Nanobody substitutions at the surface of dihydroneopterin aldolase

The target was dihydroneopterin aldolase from Alphaproteobacteria, and the binder was a nanobody.

Target sequence: MIRKQRSIAVENLVVSASIGIYPHEHEAPQRVRLSFDAEVALPDSLSDDFSNVLSYEVFVNTARAMMLEGHFNLLETLVDELADRVFSDTRMISLRVKGEKLDVFEDAESASVTVTLSREP

Starting nanobody, the first baseline: DVQLQESGGGLVQAGGSLRLSCAASGSISSILRYGWWRQAPGKEREFVARILRNGDTYLADSVKGRFTISIDSAENTLALQMNRLKPEDTAVYYCFAADADNYWGQGTQVTVSS

Here is the predicted structure of the unmutated complex.
């Protein structure tokens, strides 16, 4: 018996975000790097038909729209909300979202938050 | 490409008001924020105010309660209402917009006489 598991991903999407609690963080946007990895339900038939698959474009479109909505004080809030919105499609069995602030420390590549969501069987 | 064109600068007495405008044109659908910065002679450019796409505003402490930033999305026009002007507000005021890149206007002179 062969078991198939399918994941879709978008890695290292960089967006410009309004984020942080300090005055200088309100004055200018910051780079946030987002990575998505989701396990998706297999359709009964693929048929090379777009309507049969969950598109990884949902990650990019949701992230870009959300960055336009306002200011986030905490990276945790941004990542949690992004994950909740993306995970609303029930074809998504599990989801991991990582958000990284790239401009926080001179001597570290990033400071990050990762959230993982899953559905109960 | 994004073009920003400022207007409304001029000479005003202390305590007076001015309204600056900035018309935005070009590829503006991805713009996340608009704002104003200013530069007085011999000083570094300093932040004045910004407005996010959702209408959220943030103003520098030195202008809070005196300045108001707004945007007319139908006209793609950013405005800065400046009330109770002080000589310290004398500067060139620059319109600013950002997406992944930064865009600046040419600047408009505001001079506040005592």
């Amino acid at each position: 018996m062969i078991r198939k598991q399918r994941s879709i991903a978008v890695e290292n999407l960089v967006v410009s975000a309004s984020i942080g609690i300090y005055p200088h963080e309100h004055e200018a946007p910051q780079r946030v790097r987002l990575s998505f990895d989701a396990e998706v339900a297999l359709p009964d038939s693929l048929s090379d038909d777009f309507s049969n698959v969950l598109s990884y474009e949902v990650f990019v479109n949701t992230a870009r729209a959300m960055m336009l909505e306002g200011h986030f004080n905490l990276l945790e809030t941004l990542v949690d909300e992004l994950a909740d919105r993306v995970f609303s499609d029930t074809r998504m069995i599990s989801l991991r979202v990582k958000g990284e602030k790239l401009d926080v420390f001179e001597d570290a590549e990033s400071a990050s938050v990762t959230v993982t969501l899953s559905r109960e069987p | 490409d994004v073009q920003l064109q400022e207007s409304g600068g001029g000479l005003v007495q202390a305590g007076g008001s001015l309204r600056l405008s900035c018309a935005a044109s070009g590829s503006i659908s991805s713009i996340l924020r608009y704002g104003w910065w200013r530069q007085a002679p011999g000083k570094e450019r300093e932040f004045v105010a910004r407005i996010l796409r959702n209408g959220d505003t943030y103003l520098a402490d030195s202008v809070k309660g005196r300045f108001t930033i707004s945007i007319d999305s139908a006209e793609n026009t950013l405005a800065l209402q400046m009330n109770r002007l002080k000589p310290e507000d004398t500067a060139v005021y620059y319109c600013f917009a950002a997406d992944a890149d930064n865009y600046w206007g040419q600047g408009t002179q505001v001079t506040v006489s005592s």

Every structure and every binding outcome described here was computed, not measured. Residues are numbered sequentially along each chain.

1. The first mutant carried A100V, in CDR3. The baseline's predicted pose was too uncertain to say what Ala100 touched. Computed binding stayed about level, so the baseline was kept. In the mutant's model, Val100 made only slight contact with the target's Ser16. The extra bulk of valine probably found little surface to cover in this pose.

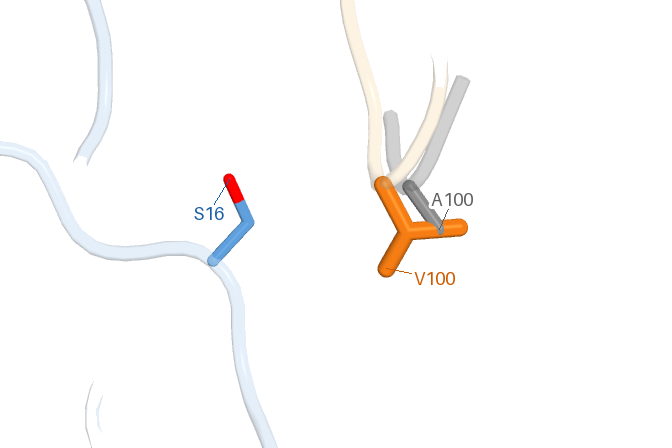
Close-up of A100V with the target's Ser16; the old side chain is gray, the new one orange and the target blue. Here and below, any dashes link polar atoms that lie close in one sampled model; the text follows the consensus of the predictions, so the two can differ.

2. The next mutant paired L32P in CDR1 with L52Y in CDR2. Neither leucine had a contact that could be trusted in the baseline's pose. Computed binding went down, and the baseline stayed. The mutant's pose was no clearer, so the contacts could not explain the drop. Proline stiffens a loop and tyrosine is bulkier than leucine; either might have hurt, and the pair does not say which.

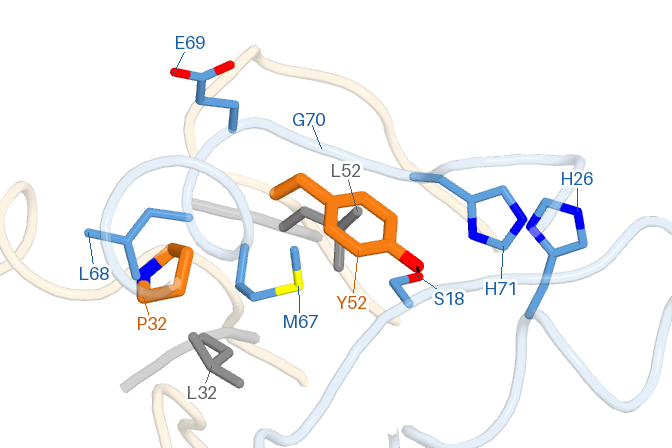
Close-up of L32P and L52Y with the target's Ser18, His26, Met67, Leu68, Glu69, Gly70 and His71.

3. Here S30T in CDR1 was combined with L52R in CDR2. Again, the baseline gave no reliable contacts for either residue. The mutant came out lower in computed binding and was dropped. Its own pose was also unreliable. S30T is a small change, whereas L52R swaps a greasy side chain for a charged one, so the arginine is the likelier culprit, though the two were not separated.

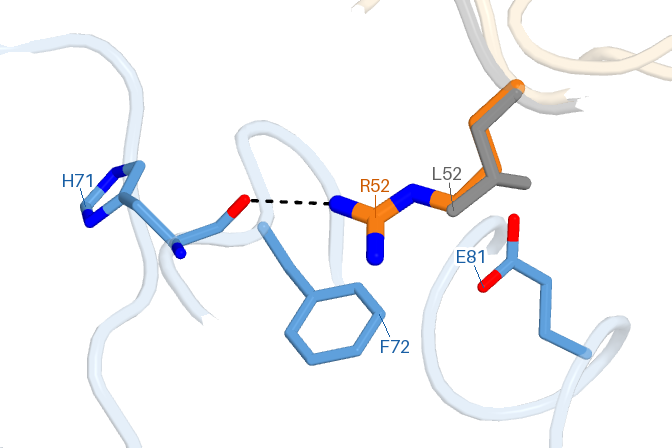
Close-up of L52R, with the old binder laid onto the new pose and the target's His71, Phe72 and Glu81 drawn.

4. This mutant joined L32V in CDR1 to D101N in CDR3. What Leu32 and Asp101 touched was still unclear in the baseline. Computed binding went up, and the mutant became the new baseline. Val32 now lay against the target's Met67 and Leu68, while Asn101 had no steady contact. A compact, greasy valine suits those two greasy neighbors, which may be part of the gain; the share due to D101N is unknown.

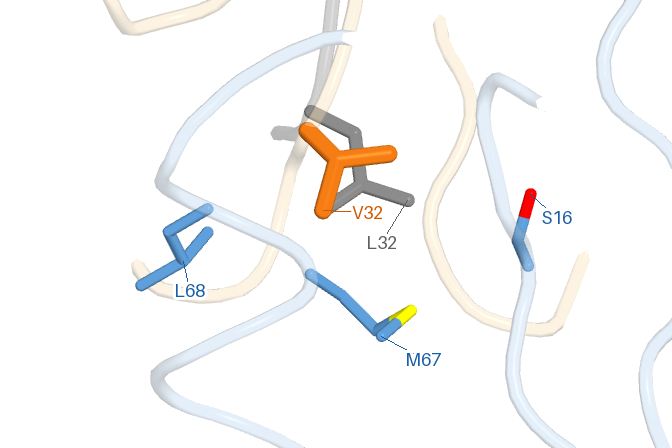
Close-up of L32V with the target's Ser16, Met67 and Leu68.

5. Two substitutions came together: S30L in CDR1 and A100V in CDR3. In the baseline, Ser30 only grazed the target's Leu68, and Ala100 only grazed Val14 and Ser16. Computed binding rose again, and this mutant was carried forward as the baseline. Leu30 now rested on the target's Arg64, and Val100 on Val15. Larger greasy side chains probably covered more of the target, but the pair does not show which one mattered more.

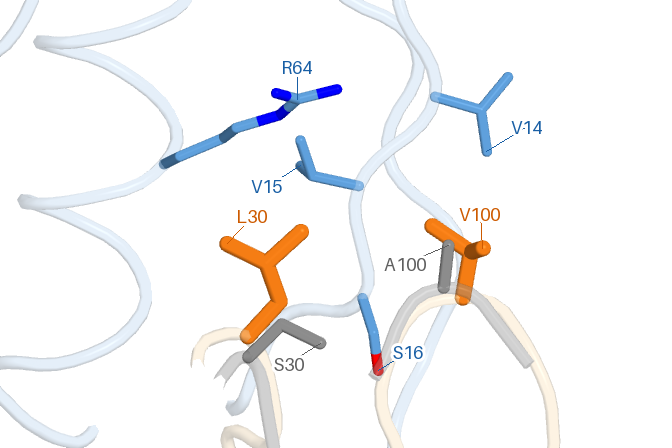
Close-up of S30L and A100V with the target's Val14, Val15, Ser16 and Arg64.

6. Y58R was a single substitution in CDR2. Tyr58 had been lying against the target's His26. Computed binding went down, and the baseline was retained. Arg58 still touched His26 and even hydrogen-bonded to it, but the binder's Arg50 lost its own hydrogen bond to that histidine. The new bond apparently did not make up for losing tyrosine's aromatic ring and disturbing Arg50.

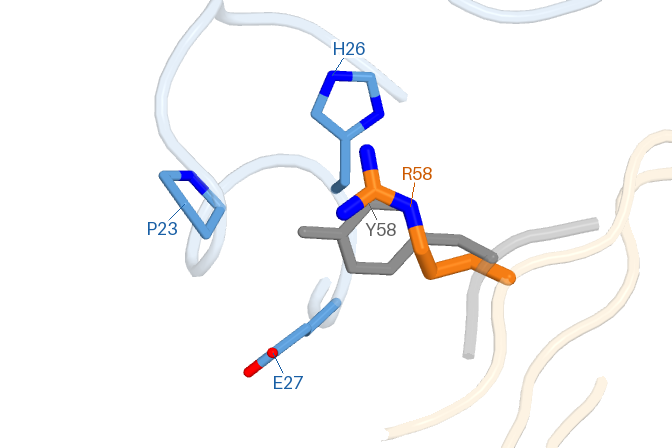
Close-up of Y58R with the target's Pro23, His26 and Glu27.

7. The next mutant had R53K in CDR2 and D99Y in CDR3. In the baseline, Arg53 lay along the target's Leu68, and the backbone of Asp99 hydrogen-bonded to Ser16. Computed binding fell, so the baseline did not change. Both of those contacts survived, but neighboring Val100 lost its contact with Val15. A bulky tyrosine at 99 may have shifted the valine beside it, although R53K could also have contributed.

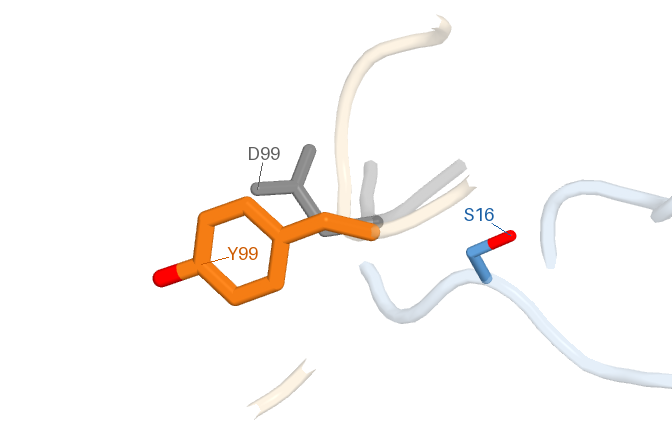
Close-up of D99Y with the target's Ser16.

8. L52F was tested alone in CDR2. Leu52 had been nestled against the target's Ser18, Gly70 and His71. Computed binding went down by a large margin, and the baseline remained. The model no longer placed the mutant with any confidence, so no new contacts could be read. Phenylalanine is larger than leucine and may simply have been too big for this spot.

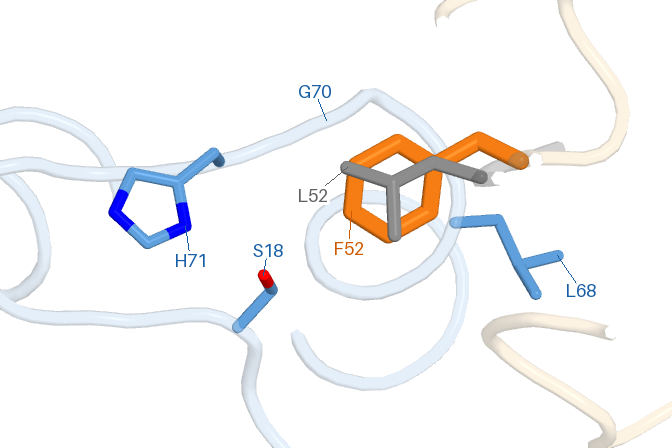
Close-up of L52F with the target's Ser18, Leu68, Gly70 and His71.

9. The same position then received L52S. The baseline was unchanged, with Leu52 against the target's Ser18, Gly70 and His71. This mutant, too, dropped far down in computed binding and was set aside. Its pose was likewise unreliable. Serine is smaller and more polar than leucine, so it probably could not replace the greasy contact.

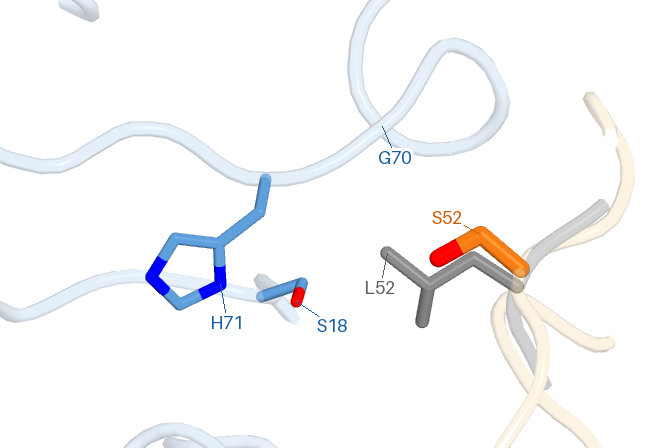
Close-up of L52S with the target's Ser18, Gly70 and His71.

10. Two neighbors in CDR2 changed together, R53Y and N54Y. Arg53 had been lying along the target's Leu68; Asn54 touched Glu69, and its side chain hydrogen-bonded to that residue's backbone. Computed binding was practically unchanged, so the baseline was kept. Tyr53 still covered Leu68, while Tyr54 touched Leu68 and Glu69 and formed a backbone-to-backbone hydrogen bond with Leu68. Elsewhere, Arg50 gained a bond to Ser18 but lost one to His26, and Arg33 lost its bond to His26's backbone. Gains and losses may have roughly cancelled.

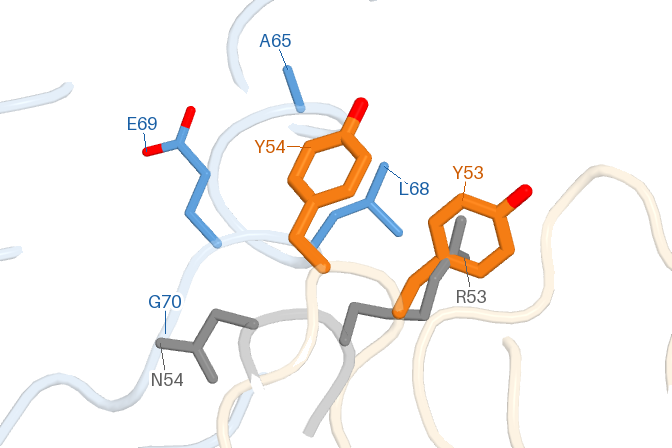
Close-up of R53Y and N54Y with the target's Ala65, Leu68, Glu69 and Gly70.

11. R33V was made alone in CDR1. Arg33 had been busy: its side chain hydrogen-bonded to the target's Ser18 and to the backbone of His26 and Glu27, and it lay against Ala28 and Pro29. Computed binding went up, and this mutant became the baseline. Val33 kept only the contact with Pro29, while Arg50 now reached Glu27 and Val100 reached Ser16. Burying a charged side chain is costly, and a greasy valine avoids that cost, which may outweigh the lost bonds. The contacts alone would not have predicted the gain.

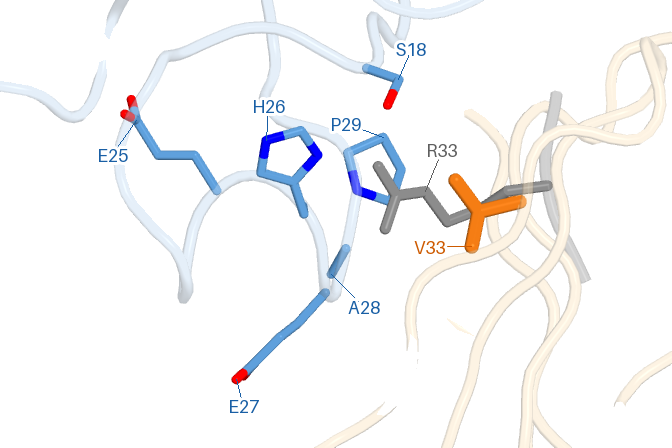
Close-up of R33V with the target's Ser18, Glu25, His26, Glu27, Ala28 and Pro29.

12. N54A in CDR2 was joined by D99A in CDR3. In the baseline, Asn54 touched the target's Glu69 and its side chain hydrogen-bonded to the backbone there; Asp99 used its own backbone to bond with Ser16. Computed binding went far down, and the baseline stood. Ala54 still touched Glu69 and the backbone bond at 99 persisted, but Val100 lost Ser16. Alanine cannot make asparagine's side-chain bond, a likely part of the loss; the effect of D99A was not isolated.

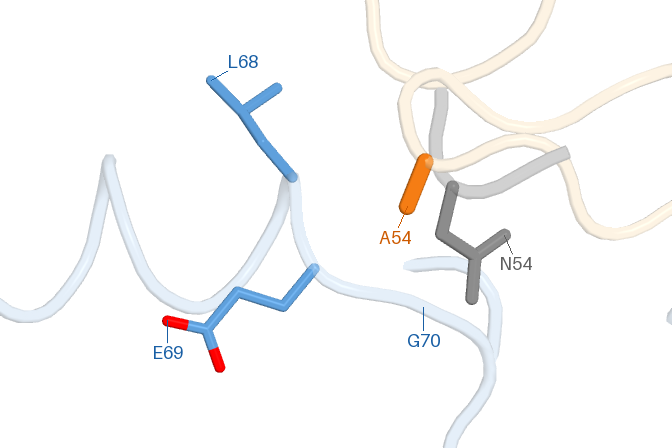
Close-up of N54A with the target's Leu68, Glu69 and Gly70.

13. L52F returned, now with D99N in CDR3. Leu52 sat against the target's Ser18, Gly70 and His71, and Asp99's backbone hydrogen-bonded to Ser16. The mutant was much lower in computed binding, and the baseline was kept. Both positions held their contacts this time, but Arg50 lost Glu27, Asn54 lost its packing against Glu69, and Val100 lost Ser16. Oversized Phe52 may have pushed its surroundings out of place, in line with its earlier failure alone; D99N's share is unknown.

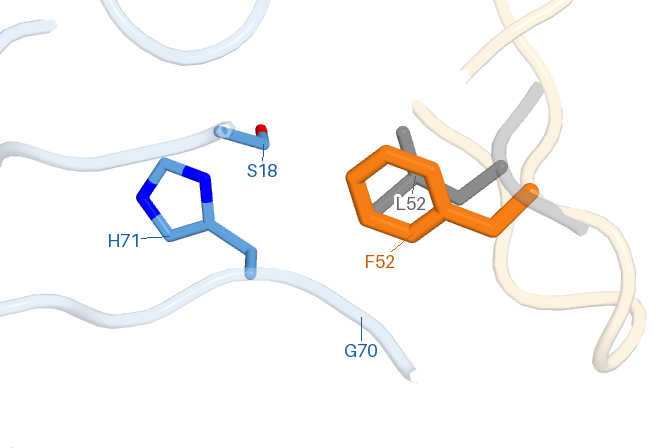
Close-up of L52F with the target's Ser18, Gly70 and His71.

14. This mutant combined Y58N in CDR2 with V100H in CDR3. Tyr58 had covered the target's His26, and Val100 had lain against Val14, Val15 and Ser16. Computed binding went sharply down, leaving the baseline in place. Asn58's side chain bonded to His26's backbone, but Arg50 lost its bond to His26, and His100 made only light contact with Val14 and Ser16. Polar histidine is probably a poorer partner for the valines, though Y58N may share the blame.

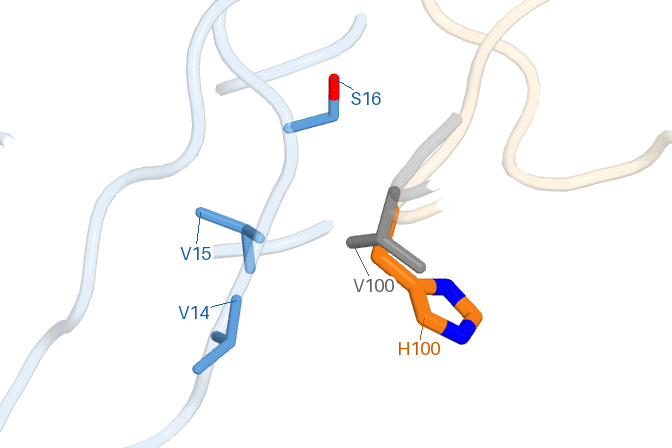
Close-up of V100H with the target's Val14, Val15 and Ser16.

15. R53Y came back, paired with N54R. Arg53 lay along the target's Leu68, and Asn54 touched Glu69 while its side chain bonded to the backbone there. Computed binding went far down, and the baseline was retained. Tyr53 kept Leu68 and Arg54 kept touching Glu69, but the hydrogen bond at 54 was gone. That lost bond is a plausible cause, since R53Y had been tolerated beside N54Y, albeit in an earlier baseline.

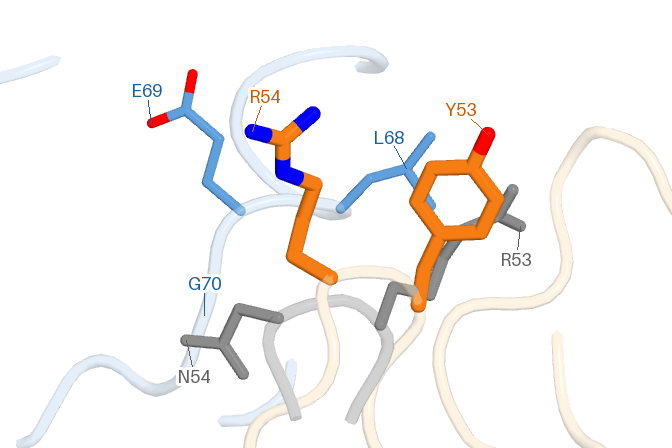
Close-up of R53Y and N54R with the target's Leu68, Glu69 and Gly70.

16. L52V and R53Y were made together in CDR2. Leu52 sat against the target's Ser18, Gly70 and His71, and Arg53 against Leu68. Computed binding fell a long way, and the baseline held. The mutant had no dependable pose, so its contacts could not be compared. Valine is greasy but smaller than leucine and may have filled the spot poorly; R53Y's part was not separated.

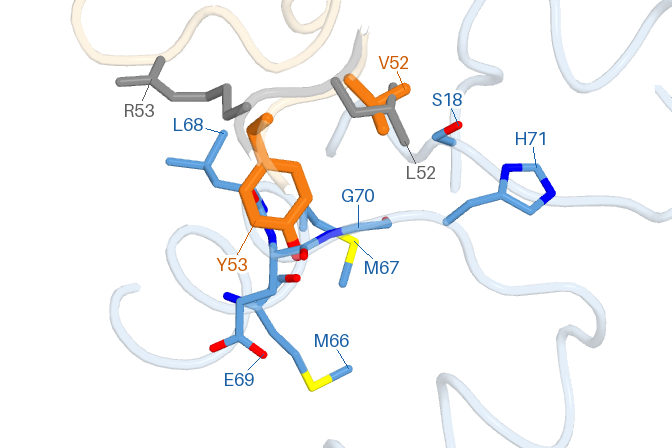
Close-up of L52V and R53Y, with the variant laid onto the earlier design's pose and the target's Ser18, Met66, Met67, Leu68, Glu69, Gly70 and His71 drawn.

The overall best was therefore the R33V mutant, which also carried S30L, L32V, A100V and D101N. Its computed binding was far above that of the starting nanobody, and its pose was predicted with moderate confidence.

Final nanobody: DVQLQESGGGLVQAGGSLRLSCAASGSISLIVVYGWWRQAPGKEREFVARILRNGDTYLADSVKGRFTISIDSAENTLALQMNRLKPEDTAVYYCFAADVNNYWGQGTQVTVSS

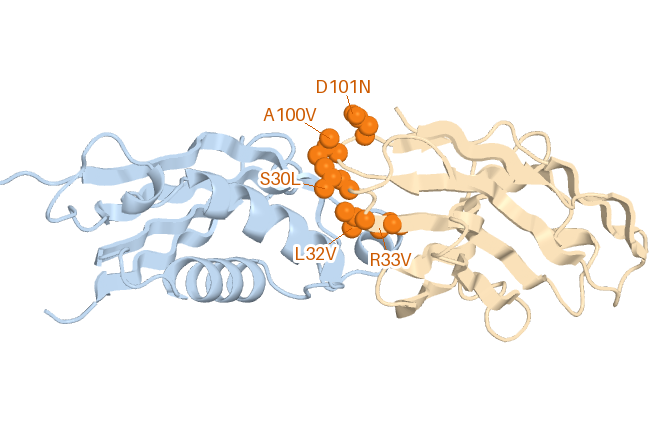
The whole final complex, with the target pale blue, the binder pale orange and the side chains that differ from the start as orange spheres.

What does this target want from a binder? The predictions favor leucine at 52 above all, against the target's Ser18, Gly70 and His71: phenylalanine and serine each failed alone, and every other replacement failed in company. They favor greasy side chains at 30, 32, 33 and 100, facing Arg64, Ser16 with Pro29, Pro29, and the Val14 to Ser16 stretch, respectively. Only the valine at 33 was proven alone; A100V by itself changed nothing in the starting design.

At 58, the predictions favor an aromatic tyrosine over His26, with Arg50 left free to bond to that histidine. At 54, they favor asparagine, whose side chain bonds to Glu69's backbone; alanine and arginine went with large losses, while tyrosine was tolerated beside Tyr53. Position 53 needs a side chain that covers Leu68, which arginine, lysine and tyrosine all managed. At 99, the backbone bond to Ser16 survived every substitution, but none of those mutants improved, so keeping aspartate is the cautious choice.

The things to avoid are resizing Leu52, putting a polar side chain at 100, and counting hydrogen bonds as if each were a gain: Y58R added one and fell, while R33V gave several up and rose.